# Substitutions in a nanobody against a MazZ domain protein

The starting design is a 121-residue nanobody (VHH) that has no reliably predicted position on its target, a dATP/dGTP diphosphohydrolase MazZ domain-containing protein from Spirochaetota.

Target sequence: MSSTDWREKKREEVFESTLRGLQNRRRIDPSFTLEDLQSALNHLYILDGNDWLGRGELGDIVSAATIAAYEHFQNEWEKSLADFEDEAPKTCSKGEA

Starting nanobody: ELQLVESGGGLVQAGGSLTVSCAASGSSLSNYVVGWSRQAPGKERELVAEIDLLGVAFYADTVKGRFTISRDNAKNTLYLQMNSLKPEDTAMYYCAAQGIDSDSGKAVDYWGQGTQVTVSG

Computed backbone of the complex, before any changes:
Amino acid sequence: MSSTDWREKKREEVFESTLRGLQNRRRIDPSFTLEDLQSALNHLYILDGNDWLGRGELGDIVSAATIAAYEHFQNEWEKSLADFEDEAPKTCSKGEA
Amino acid sequence: ELQLVESGGGLVQAGGSLTVSCAASGSSLSNYVVGWSRQAPGKERELVAEIDLLGVAFYADTVKGRFTISRDNAKNTLYLQMNSLKPEDTAMYYCAAQGIDSDSGKAVDYWGQGTQVTVSG
């Protein structure tokens, strides 16, 4: 096994665990809104590159992966709200997805 | 202005458990990314665990599986439950919070004075 990608492994681990946490939060908390997500994401952008919690060299990887998961989750949420807009032609029933 | 006061540190034997707490006043912890950092003598401060505005938690690899961070917004208190403690966990543990100052729009941070955890054994 090539271990040259331990940073990539960490990035994927953080991305997946963060995304799963966000998906679970949306499932169980009906008061959770896209505006709440946007506010938290803006917080992450401001904190990116700060290391005052002592994250060290891995801090940049963790921060970037967390932000990426939030961005991905936001995109998927926005798509789910736009049920009426898909890339398939707007033919009736059974329109291509 | 947010103020953070840690408590619950002490001497514990290896393999033991301990919970440290961080009581916040002046503002709600729910407005901040909050966490625990630790510093042993002669070493750099390192992140232990943090929890963001949405409750997503992260842990340092050295404590993953042994430590649990949690936040009680009703009590405005942050916790760190530490299990299976090892001598290398000996450090001063600091509560920290980072948010955005609404007046300036820039990041602000707050730190407690720390609580000592000493693991013997």

Every structure and outcome here is a computed prediction, and nothing was measured at the bench. Each variant is compared with the template, meaning the best design up to that point. Residues are numbered sequentially along each chain, without an antibody numbering scheme.

## Val34Met/Ala57Thr

Predicted affinity rises with Val34Met in CDR1 and Ala57Thr in CDR2, and this variant becomes the template. Neither new residue keeps a consistent contact with the target. The benefit may be indirect, perhaps through loop shape, and cannot be assigned to either substitution alone.

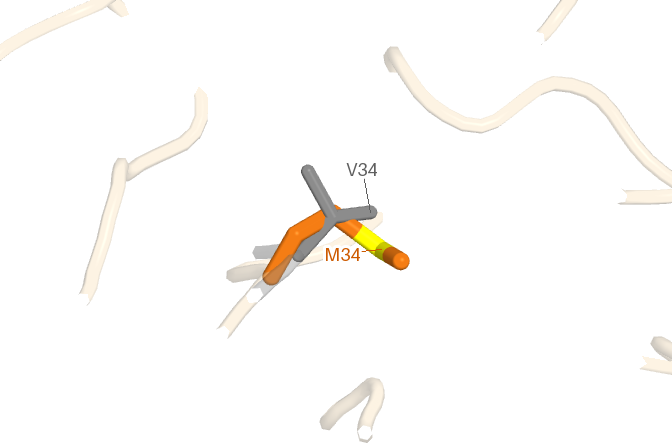
Val34Met, with the old side chain in gray and the new in orange; target residues, blue in close-ups, are too distant to appear here. These views use one predicted model apiece and draw its polar contacts as dashes; the text counts only contacts that most of the models share.

## Asp52Asn

With Asp52Asn in CDR2, predicted affinity falls sharply. The template's Asp52 hydrogen-bonds to target Tyr70, whereas the variant cannot be placed reliably. Asparagine is almost the same size but neutral, which suggests that the charged carboxylate, a strong acceptor for a tyrosine hydroxyl, matters here.

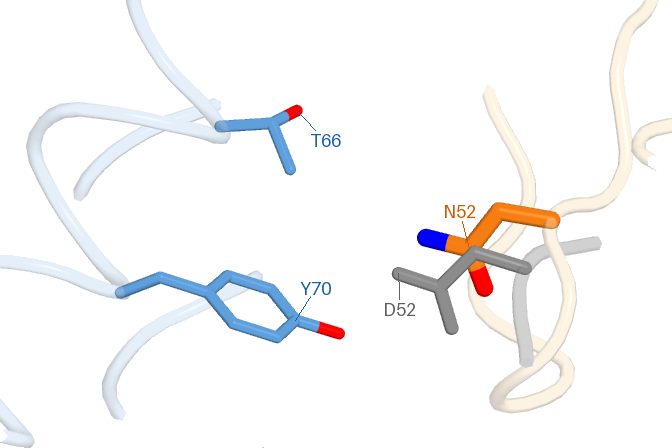
Asp52Asn beside target Thr66 and Tyr70.

## Asp109Gly

Asp109Gly in CDR3 is predicted to be advantageous and is carried forward. The aspartate hydrogen-bonds to target Asn50 and rests against target Trp52, while glycine only grazes that tryptophan. However, binder Trp111 now packs against target Trp52, and this aromatic contact may outweigh what is given up.

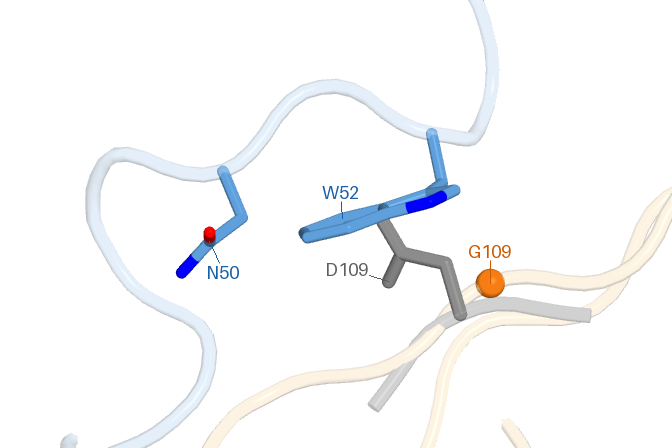
Asp109Gly with target Asn50 and Trp52.

## Glu50Asp/Gly109Phe

Combining Glu50Asp in CDR2 with Gly109Phe in CDR3 gives a much lower predicted affinity. Binder Glu50 lies against target Leu53 and forms a salt bridge with target Arg55; the shorter aspartate does neither in this variant. The phenylalanine reaches target Asn50 and Asp51, but those new contacts do not rescue the pair. Either substitution could be responsible.

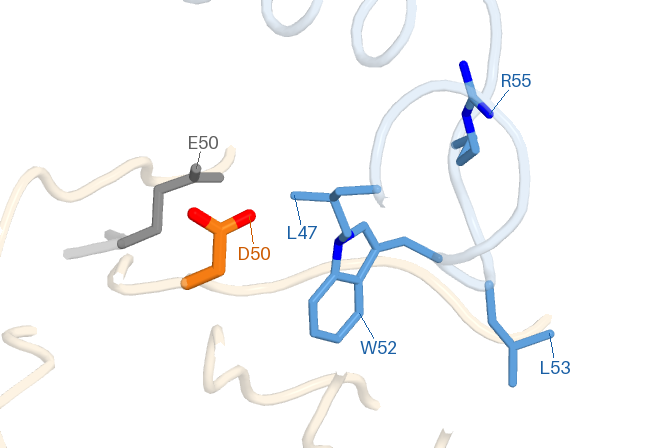
Glu50Asp among target Leu47, Trp52, Leu53 and Arg55.

## Leu54Tyr

Leu54Tyr in CDR2 is predicted to be severely damaging. Binder Leu54 nestles among target Phe32, Leu37, Ala40 and Tyr70, with a backbone hydrogen bond to target Arg25. With tyrosine, no dependable binding arrangement emerges. This largely hydrophobic pocket probably cannot accommodate the longer ring and its polar tip.

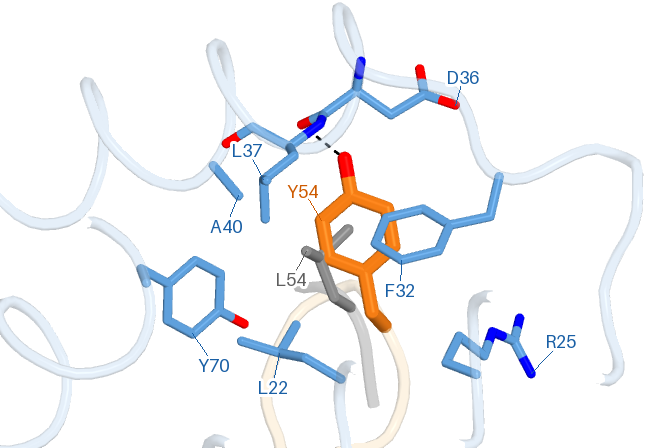
Leu54Tyr and nearby target residues, including Arg25, Phe32, Leu37, Ala40 and Tyr70.

## Ile100Val

Predicted affinity increases with Ile100Val in CDR3, which joins the template. Although smaller, valine keeps the contacts with target His43 and Ile46 and adds target Leu47. Elsewhere, binder Leu54 gains target Leu22, and binder Gln98 gains target Leu53. Trimming one carbon may let the nanobody settle closer to the helix.

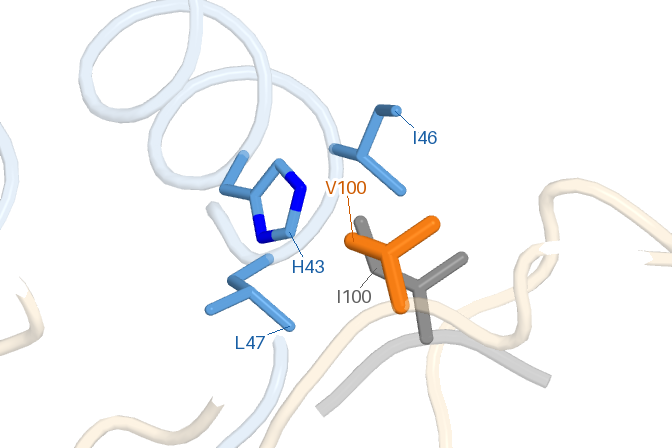
Ile100Val next to target His43, Ile46 and Leu47.

## Gly109Thr

For Gly109Thr, predicted affinity is far lower. Glycine brushes target Trp52, but threonine finds no lasting partner. Binder Val33 shifts from target Leu53 to target Leu47, and binder Val56 picks up target Tyr70. Meanwhile, binder Leu47 loses its backbone hydrogen bond with target Gly54, and binder Leu54 loses target Leu22. Such scattered changes suggest that the whole nanobody sits differently.

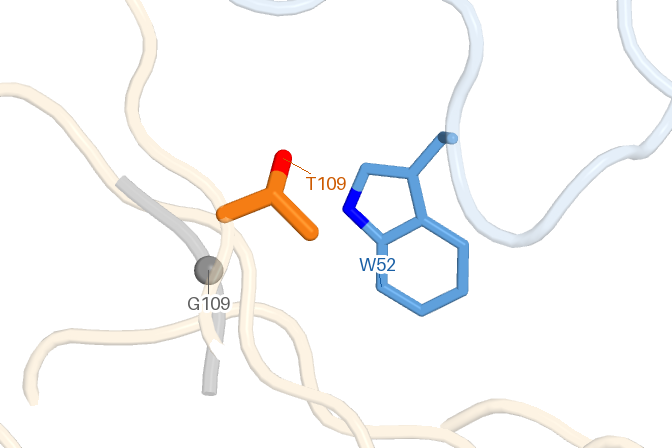
Gly109Thr with target Trp52.

## Gly35Trp/Gly109Leu

Predicted affinity decreases steeply when Gly35Trp in CDR1 accompanies Gly109Leu. The glycines lightly touch target Leu53 and Trp52, respectively. The new tryptophan leans on target Arg55, and the leucine skims target Gly54. Binder Val33, Ser37 and Glu50 all lose their hold on target Leu53, so bulk at one or both sites may displace that target loop.

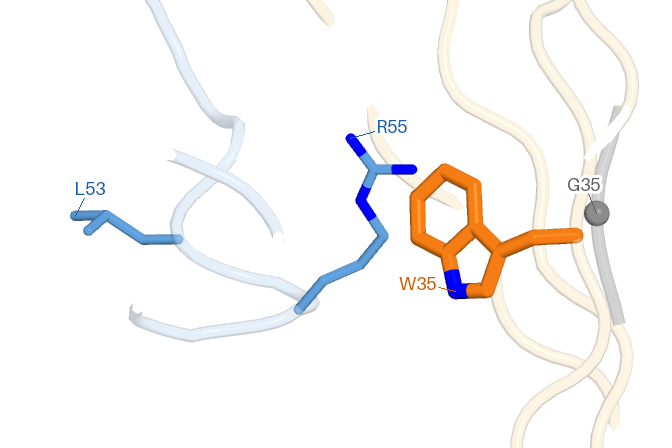
Gly35Trp near target Leu53 and Arg55.

## Leu54Ile/Ala107Tyr

Leu54Ile in CDR2 together with Ala107Tyr in CDR3 is predicted to be highly damaging. In the template, Leu54 occupies its hydrophobic pocket and Ala107 just reaches target Ile46, Leu47, Asn50 and Trp52. The variant's placement is too uncertain to read contacts from. Isoleucine's branching near the backbone, tyrosine's size, or both could be at fault.

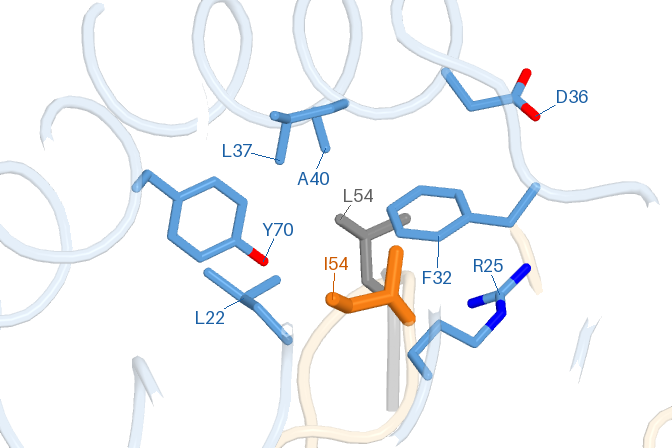
Leu54Ile, with the variant overlaid on the template's pose, amid target residues including Leu22, Phe32, Leu37 and Tyr70.

## Glu50Asp

With Glu50Asp on its own, predicted affinity falls. Aspartate retains both the packing against target Leu53 and the salt bridge to target Arg55, so the contacts do not explain the loss. Glutamate's extra methylene may simply allow the same interactions with better geometry.

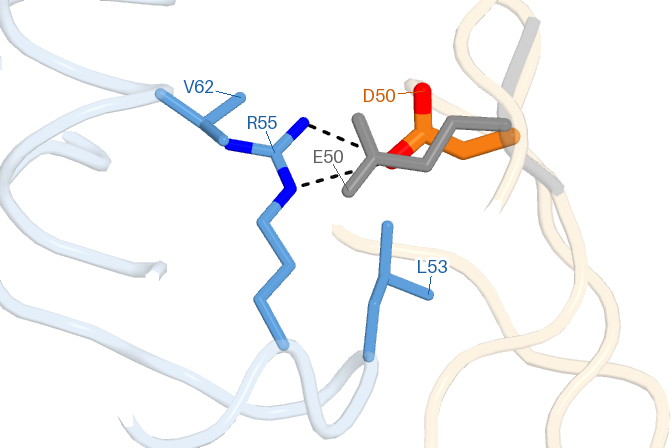
Glu50Asp with target Leu53, Arg55 and Val62.

## Val108Ile

Val108Ile in CDR3 is predicted to be tolerated, with essentially no change, and the template keeps valine. Both side chains make only glancing contact with target Trp52, so the added carbon appears to have little to interact with.

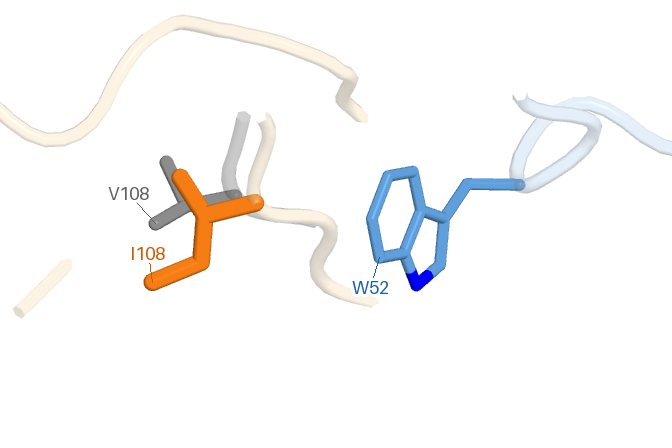
Val108Ile alongside target Trp52.

## Ala107Ile

Predicted affinity is lower with Ala107Ile. Isoleucine turns alanine's faint contacts with target Ile46, Leu47 and Asn50 into real packing, but binder Val33 and Gln98 both lose target Leu53. A larger side chain can improve its own contacts while propping its neighbours away from the target, which may be happening here.

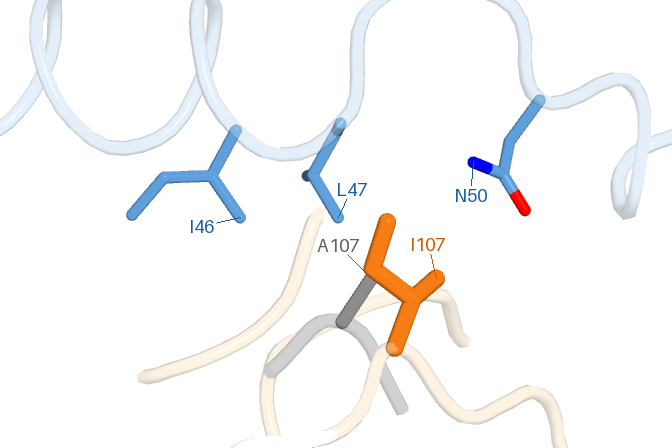
Ala107Ile facing target Ile46, Leu47 and Asn50.

## Glu50Asp/Gln98Tyr

Pairing Glu50Asp with Gln98Tyr in CDR3 brings a large decrease in predicted affinity. Tyrosine meets the same target residues as glutamine: Leu47, Trp52 and Leu53. Binder Asp50 keeps the salt bridge but loses target Leu53, as does binder Val33, and the backbone hydrogen bond from binder Leu47 to target Gly54 disappears. Since Glu50Asp alone costs less, the tyrosine probably adds harm in this combination.

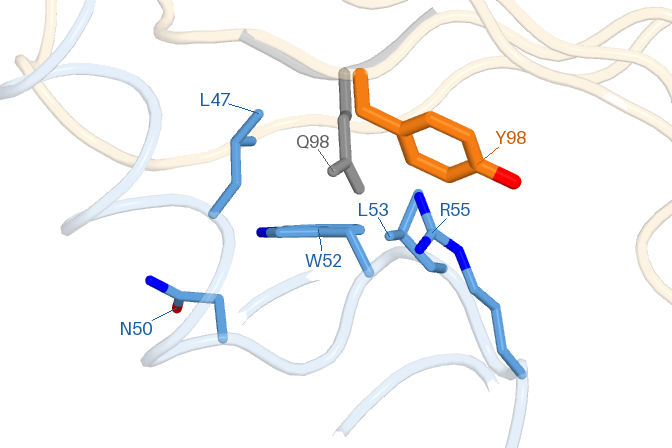
Gln98Tyr with target Leu47, Asn50, Trp52, Leu53 and Arg55.

## Gly99Val/Ala107Leu

Predicted affinity falls a long way with Gly99Val/Ala107Leu, both in CDR3. The two small template residues each sit just within reach of target Leu47, and enlarging them leaves the nanobody without a well-defined position. Crowding against the helix or a changed loop conformation is plausible, though the two substitutions cannot be separated.

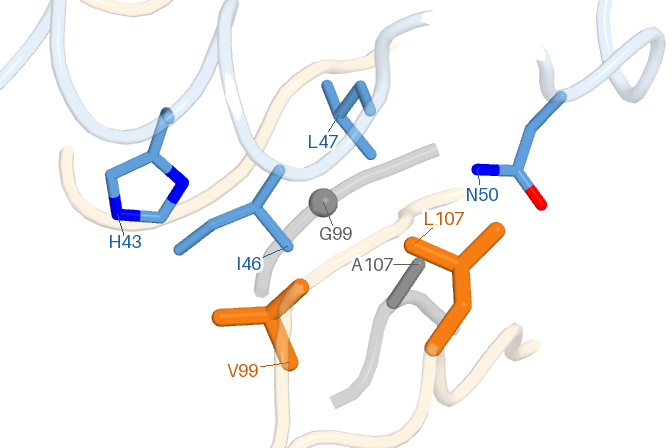
Gly99Val and Ala107Leu near target His43, Ile46, Leu47 and Asn50.

## Asp52Ser/Gly99Ala

The Asp52Ser/Gly99Ala variant has a much lower predicted affinity. Alanine grazes target Leu47 just as glycine does, but serine fails to replace the hydrogen bond to target Tyr70. Nearby, binder Leu53 loses target His43 and binder Leu54 loses its backbone bond to target Arg25, although binder Tyr59 gains one to target Lys10. The pattern hints at a disturbed CDR2, without clearing Gly99Ala.

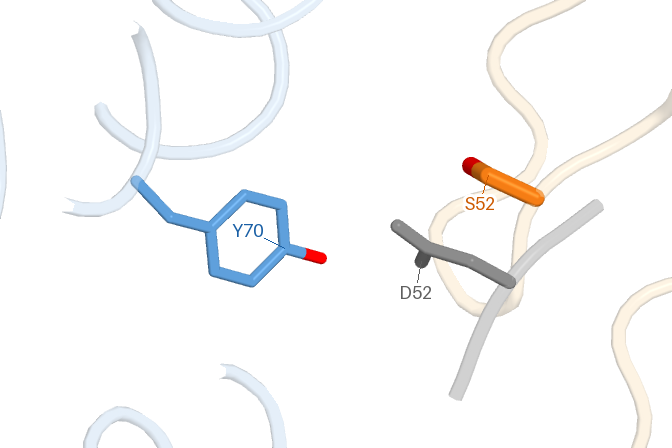
Asp52Ser with target Tyr70.

## Val56Asn/Gly109Asp

Predicted affinity is higher with Val56Asn in CDR2 and Gly109Asp in CDR3, and both enter the template. Binder Asn56 keeps valine's contact with target Thr18 but not with target Leu22, while the restored Asp109 again hydrogen-bonds to target Asn50.

The surrounding contacts also rearrange. Binder Val33 moves from target Leu53 to target Leu47, and binder Leu47 moves from target Arg55 to target Trp52. Binder Arg45 now lies against target Leu53, whose backbone loses a hydrogen bond from binder Ser37. Neither substitution can take sole credit. Removing Asp109 helps in an earlier template, so either its value depends on context or Asn56 more than offsets its cost.

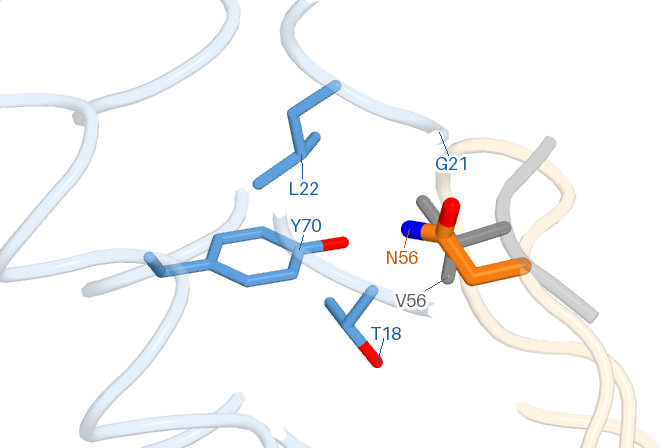
Val56Asn among target Thr18, Gly21, Leu22 and Tyr70.

## Val33Ala/Phe58Leu

Val33Ala in CDR1 combined with Phe58Leu in CDR2 is predicted to be very damaging. Binder Phe58 spans target Val14, Leu58 and Val62, of which leucine reaches only Val62. Binder position 33 exchanges target Leu47 for target Trp52. Binder Ser37 and Leu47 gain hydrogen bonds to the target Leu53 backbone, but binder Arg45, Leu47 and Ala107 each lose a packing contact. Reduced hydrophobic coverage at either substituted site is a likely cause.

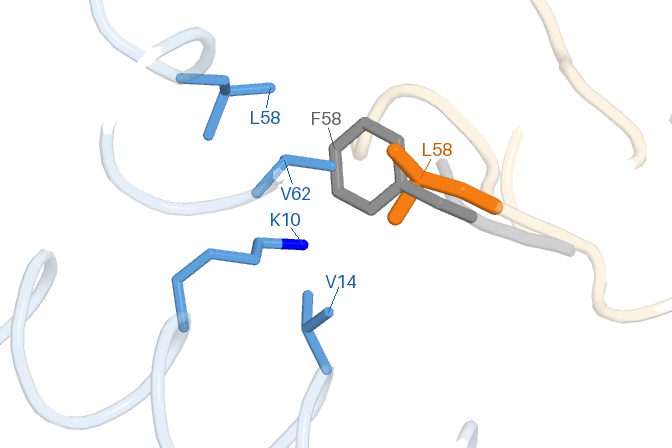
Phe58Leu with target Lys10, Val14, Leu58 and Val62.

## Asp52Arg

Predicted affinity decreases greatly with Asp52Arg. A long, positive side chain replaces the short acid that bonds to target Tyr70, and the complex can no longer be modelled with confidence. Together with the asparagine and serine variants, this points to a preference for a compact carboxylate.

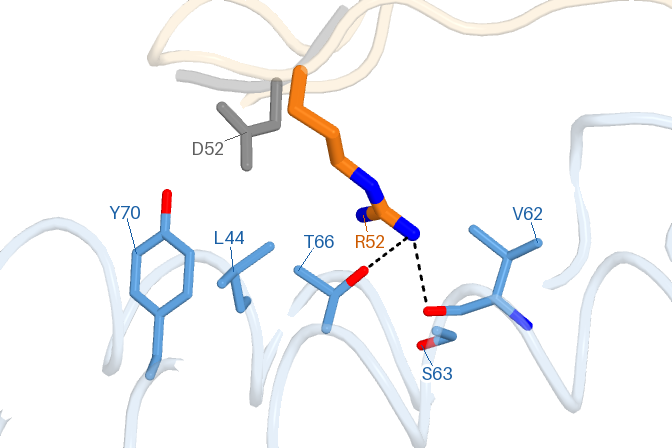
Asp52Arg surrounded by target Leu44, Val62, Ser63, Thr66 and Tyr70.

## The final design and what this target favors

The best design is Val34Met/Val56Asn/Ala57Thr/Ile100Val, with position 109 back at its original aspartate. Its predicted affinity is far higher than that of the starting nanobody, and its interface is modelled with confidence.

Final sequence: ELQLVESGGGLVQAGGSLTVSCAASGSSLSNYVMGWSRQAPGKERELVAEIDLLGNTFYADTVKGRFTISRDNAKNTLYLQMNSLKPEDTAMYYCAAQGVDSDSGKAVDYWGQGTQVTVSG

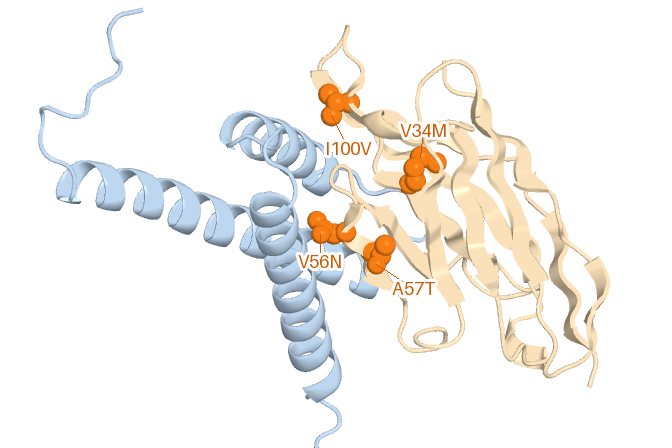
The whole final complex, with the target in pale blue, the binder in pale orange and side chains that differ from the start as orange spheres.

The predictions favor a CDR2 closely fitted to the target's helices. That means an aspartate at binder position 52 to bond with target Tyr70, and a leucine at 54 for the pocket formed by target Leu22, Phe32, Leu37, Ala40 and Tyr70. A broad aromatic at binder position 58 covers target Val14, Leu58 and Val62, although its contribution is not isolated. Alongside, binder Asp61 and Lys64 form salt bridges with target Lys10 and Glu13, respectively.

Against the target stretch from His43 to Leu53, the predictions favor compact CDR3 residues: valine at 100, alanine at 107 and probably glycine at 99. Binder Leu47, Gln98 and Trp111 gather around target Trp52, and binder Asp109 bonds to target Asn50. Glutamate is preferred to aspartate at binder position 50.

The changes to avoid, on these predictions, are removing the acid at binder position 52, reshaping the leucine at 54, enlarging 107 and putting threonine at 109. Added bulk at 35, 98 or 99, large hydrophobics at 109 and smaller side chains at 33 or 58 are also suspect, though they appear only in paired substitutions.